# Reading the interface between a minibinder and a DUF4326 domain-containing protein

The starting design is an 89-residue, three-helix minibinder that lays its first helix across a mostly helical surface of the target, a DUF4326 domain-containing protein.

Target sequence: MNRCRAVNLNKEPCDVVVMRPSKWGNPFPLRREEDREVVLDKYKNWLTEQIRTGNLTREDFKELEGKRLGCCCKPKLCHADILSYVANKLFEPSLDKLFDI

Starting design: SIEKEFKRLAKEAIPLVYELMLLKIAIELQPDSEKEFKKTLEEFDKQLKEFLEIFIRYYIKGEPVTKKDIKKLKKLIKEFEKNIKILRQ

A model of the two together, with the target as the first chain:
């Protein structure tokens, strides 16, 4: 089973663009490199709220399952890494296979 | 039949389990929120194991569903609904 992963869309093909204006985009602009961790923490909080409010659902994340998520930041850490983590953890194989029988 | 009732309850329960799985992952992204909901997440983990045990006995081991399994599944559904409300508050 192929894992979901972040890719730099300027360096290799991607399956899903996860930058703004996509619903997956990071609404917190990175102004200085030193702010990267703070901006990513803000994105984590924002994403958690989208999930808790029902704005982003399992069906939304199904679009990301096994996909190359395109951003401009790799190899630097970015919001696409957070999205790939959630998708990979959500679609670990055993439970979905059991329920899809 | 007991099997018909089991399949009806499973159809009701599975979407709740999926919703709780996503909520758990989201909350675990935030260490402070994870502390707040730790008890609820631990209860869900236990309940998920109980739910899966029923499914494994039926689908993997080929054992028939029992009236005890039906009672447990009904209780689990109510517990899943309660946990969703807590995690979405």
């Amino acid at each position: 089973m192929n894992r979901c992963r972040a890719v730099n869309l300027n360096k290799e093909p991607c399956d899903v663009v996860v930058m703004r204006p996509s619903k997956w985009g990071n609404p917190f602009p990175l102004r200085r490199e030193e702010d990267r961790e703070v901006v990513l923490d803000k994105y984590k909080n924002w994403l958690t709220e989208q999930i808790r409010t029902g704005n982003l659902t399992r069906e939304d994340f199904k679009e990301l399952e096994g996909k190359r998520l395109g951003c401009c930041c790799k190899p630097k850490l970015c919001h696409a890494d957070i999205l790939s983590y959630v998708a990979n953890k959500l679609f670990e194989p055993s439970l979905d296979k059991l329920f899809d029988i | 039949s007991i099997e018909k009732e089991f399949k009806r309850l499973a159809k009701e329960a599975i979407p709740l389990v999926y919703e709780l799985m996503l909520l758990k992952i989201a909350i675990e992204l935030q260490p402070d929120s994870e502390k707040e909901f730790k008890k609820t997440l631990e209860e869900f983990d236990k309940q998920l194991k109980e739910f899966l045990e029923i499914f494994i006995r039926y689908y993997i081991k080929g054992e028939p569903v029992t009236k005890k399994d039906i009672k447990k599944l009904k209780k689990l559904i109510k517990e899943f609904e309660k946990n969703i409300k807590i995690l979405r508050q």

On binder helix 1, L22, I25 and A26 cover a hydrophobic patch that includes target I51, F61, V86 and L90. Helices 1 and 2 together hold target L95, L98 and F99, while the end of helix 3 hydrogen-bonds to target R52.

However plausible they look, all structures and binding effects here are computed, not measured. Every swap is in the binder, and each design is compared with the parent sequence, meaning the best one so far.

## 1. L29Y

The model estimates that L29Y sharply diminishes binding. Near the end of helix 1, binder L29 rests against target Y85, whereas tyrosine also reaches target K44, I82 and V86. Touching more does not mean fitting better, and the ring is probably too bulky for this spot.

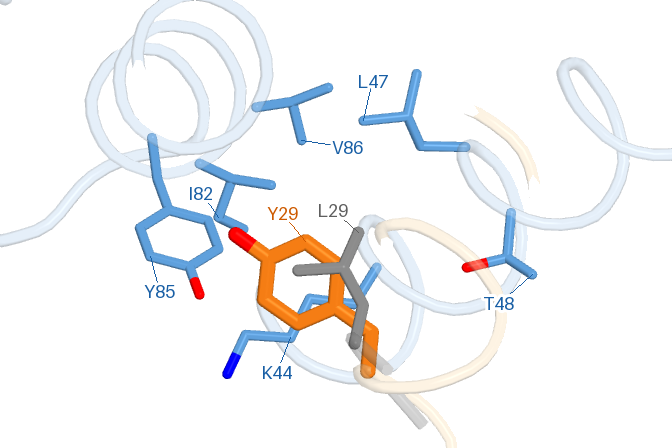
L29Y, with the old side chain in gray, the new one in orange, and target K44, I82, Y85, V86 and their neighbors in blue. Dashes in these pictures mark polar contacts in a single prediction; the text follows the consensus of the predictions, so the two can differ.

## 2. A26M

For A26M, the predicted result is a loss of binding relative to the parent sequence. Methionine extends to target L47 and V86, but alanine's backbone hydrogen bond to target T48 disappears, and binder L23, Q30 and F37 lose packing. The longer side chain may prop helix 1 away from the surface.

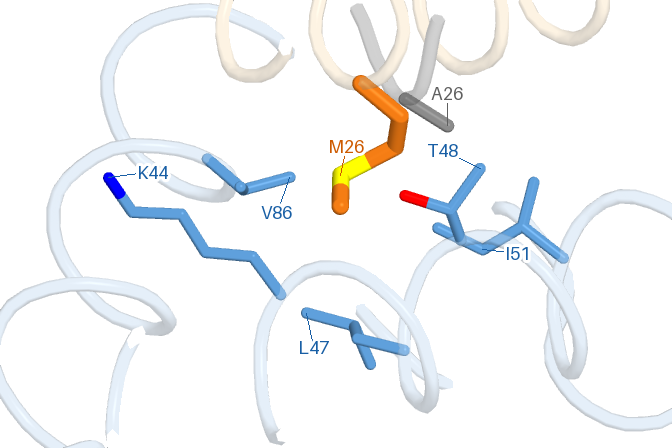
A26M beside target L47, T48, I51 and V86.

## 3. L23R

L23R is expected to leave binding about as it is. On helix 1, leucine's contact with target I51 and R52 gives way to a hydrogen bond to the R52 backbone. Binder I14 and Y18 gain contacts while A26, F37 and L87 lose some, so the changes may cancel. The parent sequence stays.

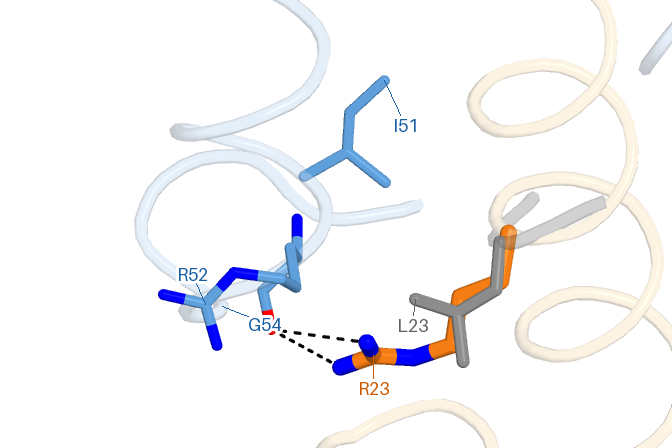
L23R near target I51, R52 and G54.

## 4. Y18D and Q30H

One would expect the Y18D/Q30H design to bind more weakly than the parent sequence. Binder D18 forms a salt bridge with target R58 but gives up tyrosine's contacts with target D96 and F99. In the loop after helix 1, H30 hydrogen-bonds to target D41 instead of N45 and T48. Either swap could be responsible.

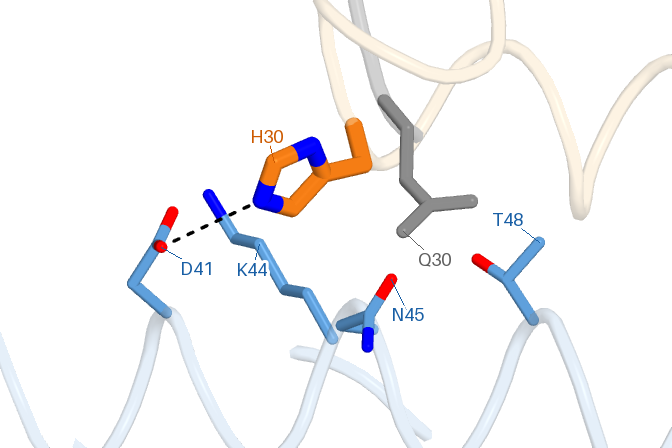
Q30H with target D41, K44, N45 and T48.

## 5. F51W and L52K

Predicted binding by the F51W/L52K design resembles that of the parent sequence. Both original helix 2 residues touch target F99, and the leucine also meets target L95. Neither replacement keeps a steady contact, which suggests that these positions contribute little. Neither swap is kept.

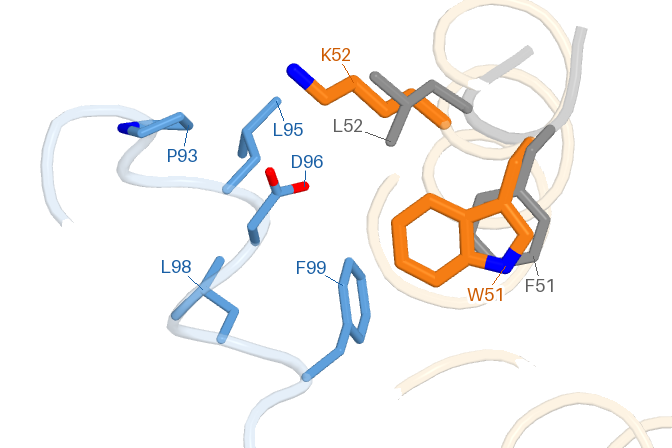
F51W and L52K near target L95, L98 and F99.

## 6. L29S

By the model's estimate, L29S reduces binding. Serine leaves target Y85 and hydrogen-bonds to target T48, which loses its bonds to binder A26 and Q30. Although binder Y18 gains contacts, a small polar group seems a poor substitute for leucine's hydrophobic surface.

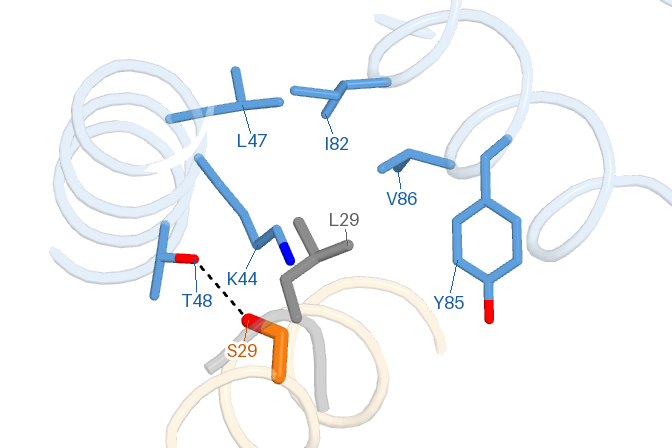
L29S among target K44, T48, I82 and Y85.

## 7. A26I and R88M

With A26I and R88M, computed binding comes out level with the parent sequence. Binder I26 adds target L47 but loses the backbone bond to target T48. On helix 3, M88 lies against target R52 instead of bonding to its backbone, and binder Q89 gains hydrogen bonds to target E49 and R52. Isoleucine may be tolerated, or its cost may be offset. The pair is not carried forward.

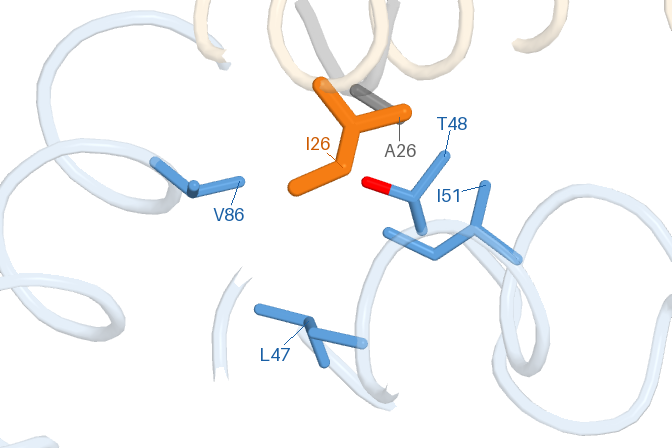
A26I facing target L47, T48, I51 and V86.

## 8. Q30V

Q30V is expected to improve binding. Glutamine in this binder loop hydrogen-bonds to target N45 and T48, while valine simply nestles against target K44 and N45. Exposed hydrogen bonds compete with water, so a compact nonpolar contact may be worth more here. This design becomes the parent sequence.

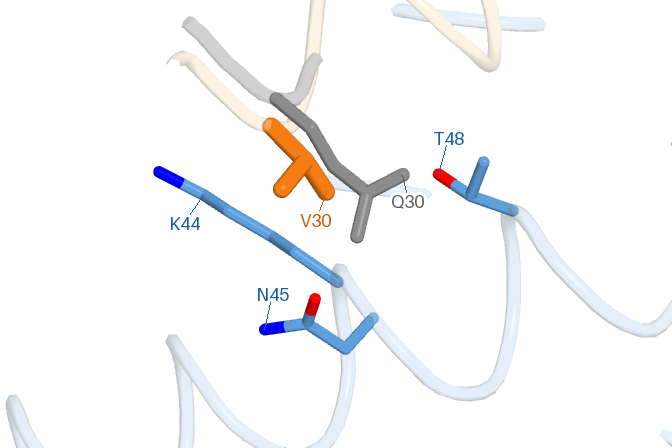
Q30V next to target K44, N45 and T48.

## 9. L29K

One would expect L29K to bind far more weakly than the parent sequence. Binder L29 now touches target I82 and Y85. Lysine keeps only the latter and brings its positive charge close to target K44, so repulsion probably compounds the loss of hydrophobic contact.

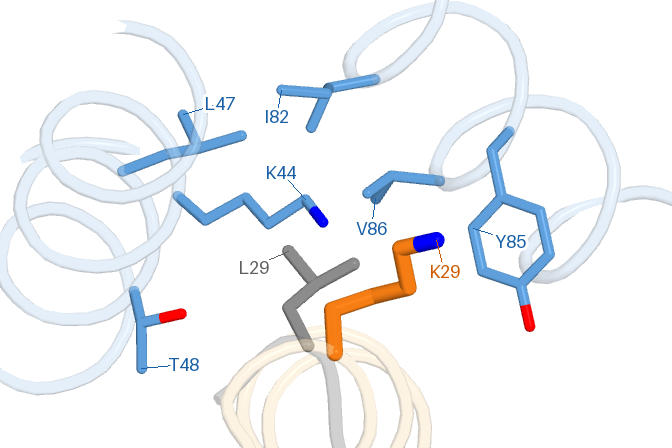
L29K with target K44, I82 and Y85.

## 10. K11E

Modelled binding by the K11E design is close to that of the parent sequence. Early in helix 1, lysine leans on target I101, whereas glutamate finds no lasting partner. Binder Q89 picks up target R52. The charge at position 11 appears to matter little, and lysine stays.

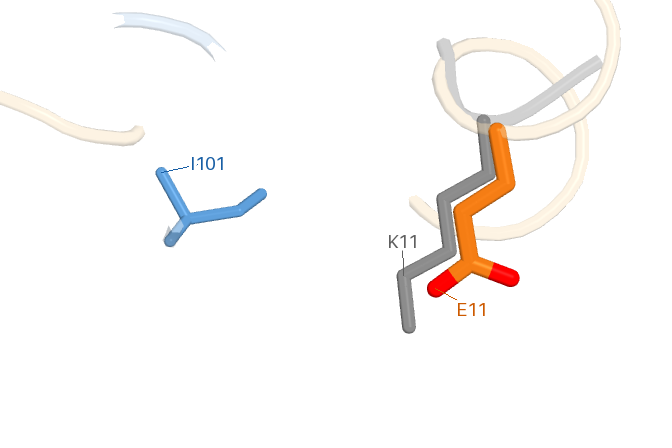
K11E near target I101.

## 11. F37D and F55I

The model estimates that F37D and F55I together diminish binding. On helix 2, D37 replaces a ring contact with target R52 by a salt bridge, and binder R88 loses its bond to that residue's backbone. Binder I55 keeps target F99 but no longer reaches L98. Lost aromatic packing is a plausible cause, though neither swap is tested alone.

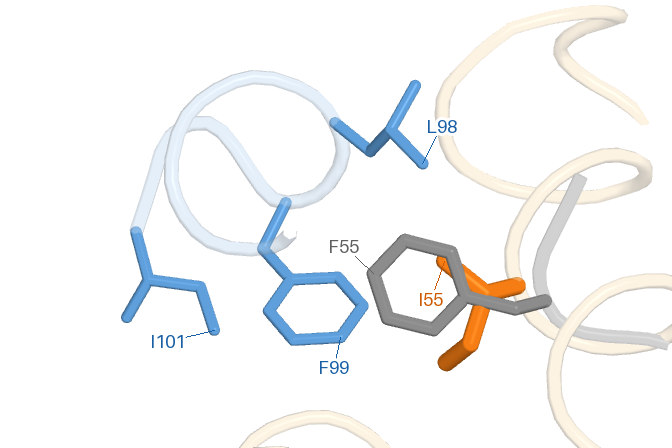
F55I beside target L98, F99 and I101.

## 12. Y18Q and S33L

For Y18Q with S33L, the prediction is a gain in binding over the parent sequence. Binder Q18 stays against target R58 but loses target F99 and the hydrogen bond to D96. On helix 2, L33 grazes target T48, E49 and R52, where serine has no steady contact, and binder V30 gains target T48. These contacts do not clearly explain the gain or assign it to either swap. Both join Q30V in the parent sequence.

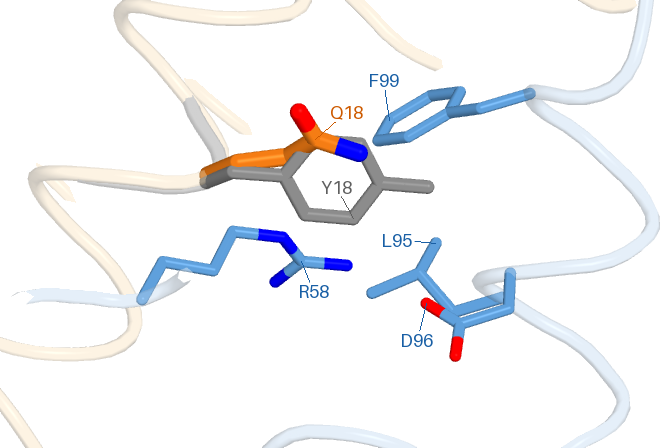
Y18Q with target R58, L95, D96 and F99.

## 13. L29Y and F37V

L29Y with F37V is expected to weaken binding greatly. Binder Y29 keeps target K44 and Y85 but loses I82. Binder V37 only brushes target R52, whose backbone bond to binder R88 also goes. Design 1 makes tyrosine the likelier culprit, although valine may add to the cost.

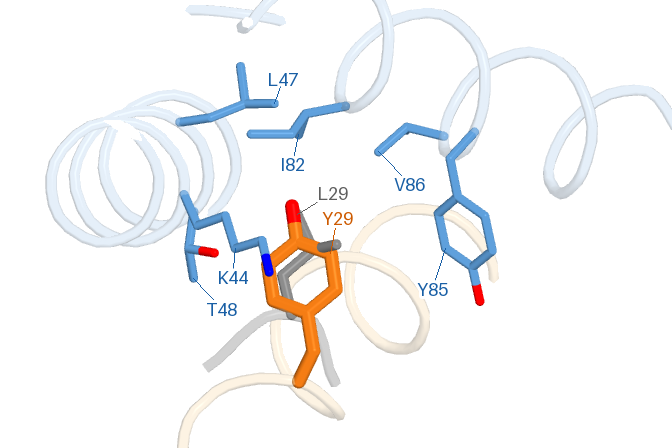
L29Y among target K44, I82, Y85 and V86.

## 14. L22F and A26L

Compared with the parent sequence, one would expect the L22F/A26L design to bind much more weakly. Binder F22 keeps leucine's partners, target I51, T57, R58, F61 and L90. Binder L26 retains the backbone bond to target T48 and extends to L47 and V86, as methionine does in design 2. Crowding under helix 1 is a reasonable guess.

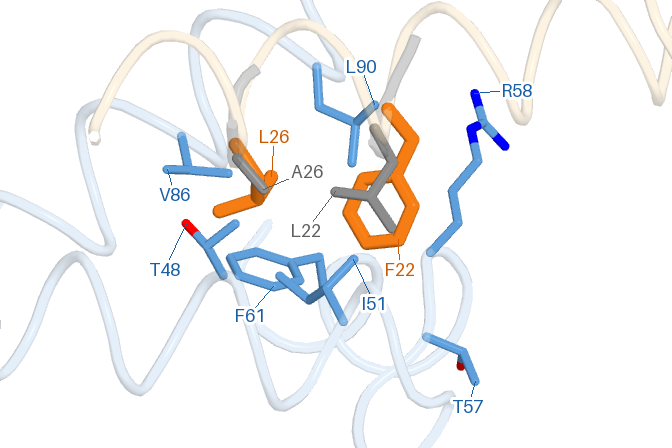
L22F and A26L facing target T48, I51, F61, V86 and L90.

## 15. L22F and Q89R

Predicted binding by the L22F/Q89R design roughly matches that of the parent sequence. Binder F22 adds target L56, and the terminal R89 makes a backbone hydrogen bond to target R52, which glutamine only skims. Phenylalanine thus looks tolerable, pointing to A26L, alone or combined with it, as the trouble in design 14. The parent sequence is unchanged.

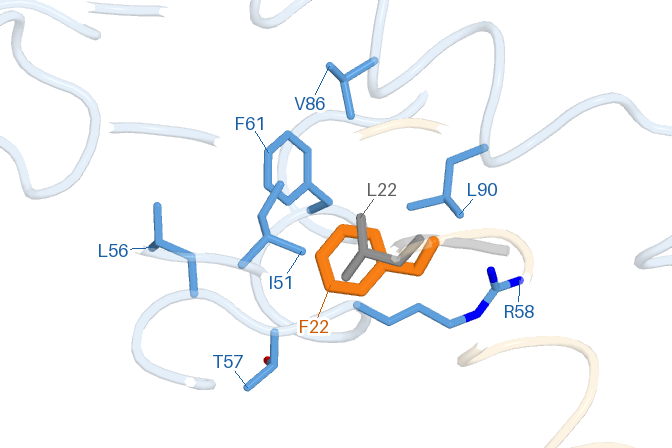
L22F surrounded by target I51, L56, T57, R58, F61 and L90.

## 16. L22W

In the model's estimate, L22W cuts binding severely. Tryptophan keeps leucine's partners and adds target V86, while binder L23, L29 and V30 lose target I51, K44 and T48, respectively. Some of those losses also accompany phenylalanine, so they are not the whole explanation. The larger double ring probably exceeds the available room.

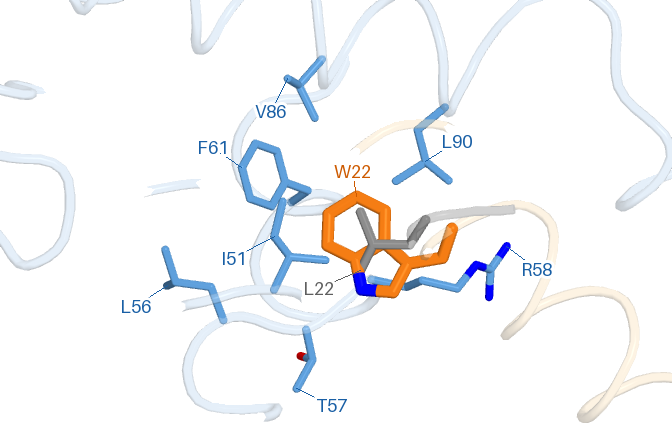
L22W against target I51, R58, F61, V86 and L90.

## 17. Q18L and I25H

For Q18L with I25H, the computed result is a large loss of binding. Binder L18 adds target F99, but H25 keeps only target K89, giving up V86 and L90. Binder I56 also loses target L98. A polar ring on the hydrophobic patch is the likelier cause, though the swaps are not separated.

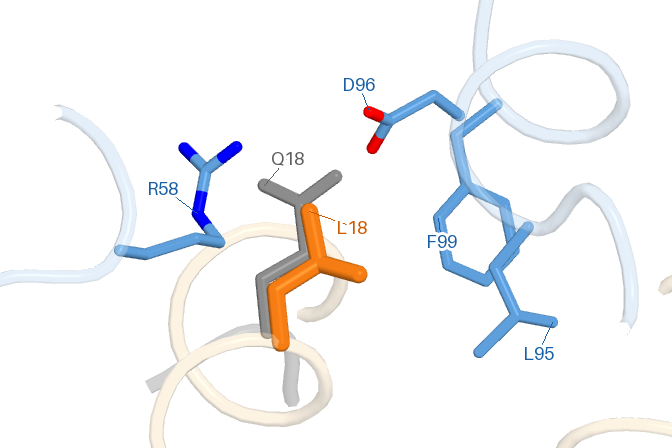
Q18L near target R58, L95, D96 and F99.

## 18. V17Y

V17Y is expected to make little difference to binding. This helix 1 position leaves target F99 for a glancing contact with P93. Binder M21, L52 and F55 lose packing, perhaps offset by a new hydrogen bond from binder Q18 to target D96. Valine stays.

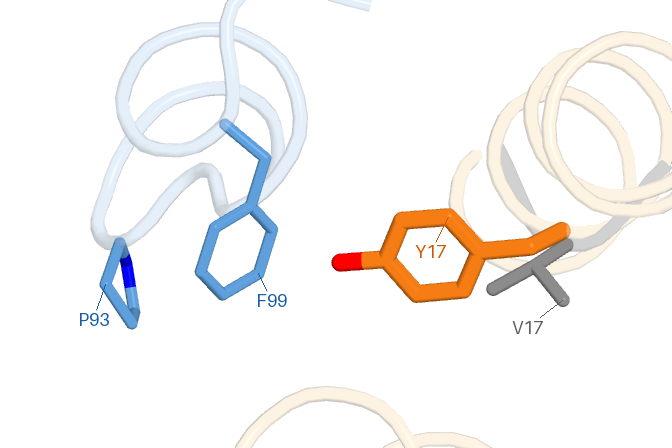
V17Y with target P93 and F99.

## 19. F55Y and L87E

One would expect the F55Y/L87E design to bind about as tightly as the parent sequence. Binder Y55 covers target L98, F99 and I101 just as phenylalanine does. Binder E87 keeps its bond to target R52, plausibly because it uses the binder's backbone. Binder R88 loses its hydrogen bond to that arginine while binder Q89 gains one. Neither swap is kept.

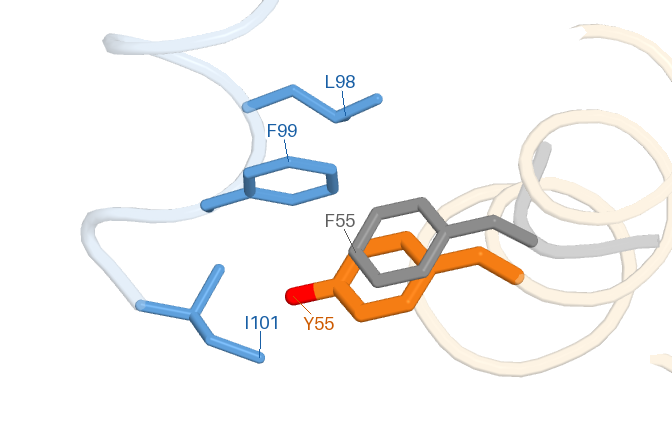
F55Y beside target L98, F99 and I101.

## The final design and what the target wants

The best overall is design 12, carrying Y18Q, Q30V and S33L. It is predicted to bind far better than the starting design, with a confidently modelled interface.

Final sequence: SIEKEFKRLAKEAIPLVQELMLLKIAIELVPDLEKEFKKTLEEFDKQLKEFLEIFIRYYIKGEPVTKKDIKKLKKLIKEFEKNIKILRQ

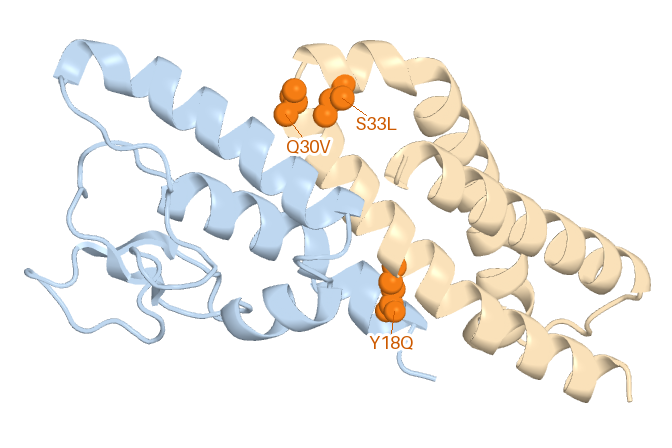
The whole final complex, with the target in pale blue, the binder in pale orange, and Y18Q, Q30V and S33L as orange spheres.

The predictions favor hydrophobic side chains of closely matched size along binder helix 1. Position 22 suits leucine against target I51, F61 and L90, with phenylalanine apparently tolerated. Position 25 seems to need a nonpolar residue like isoleucine against target V86 and L90. Alanine is the safest choice at 26, and leucine at 29, beside target I82 and Y85, beats every alternative tried.

Around that core, they favor valine at binder position 30 and the combination of Q18 and L33. Aromatic residues at binder positions 37 and 55, facing target R52 and the L98/F99 patch respectively, look worth keeping, though the evidence comes from paired swaps. Binder positions 11, 17, 23, 51, 52 and 87 to 89 accept the changes tried without a predicted benefit.

The predictions argue against tryptophan at binder position 22, methionine at 26, and tyrosine, serine or lysine at 29, and probably against histidine at 25 and leucine at 26. On this target, they favor a snug nonpolar fit over extra bulk or added polar contacts.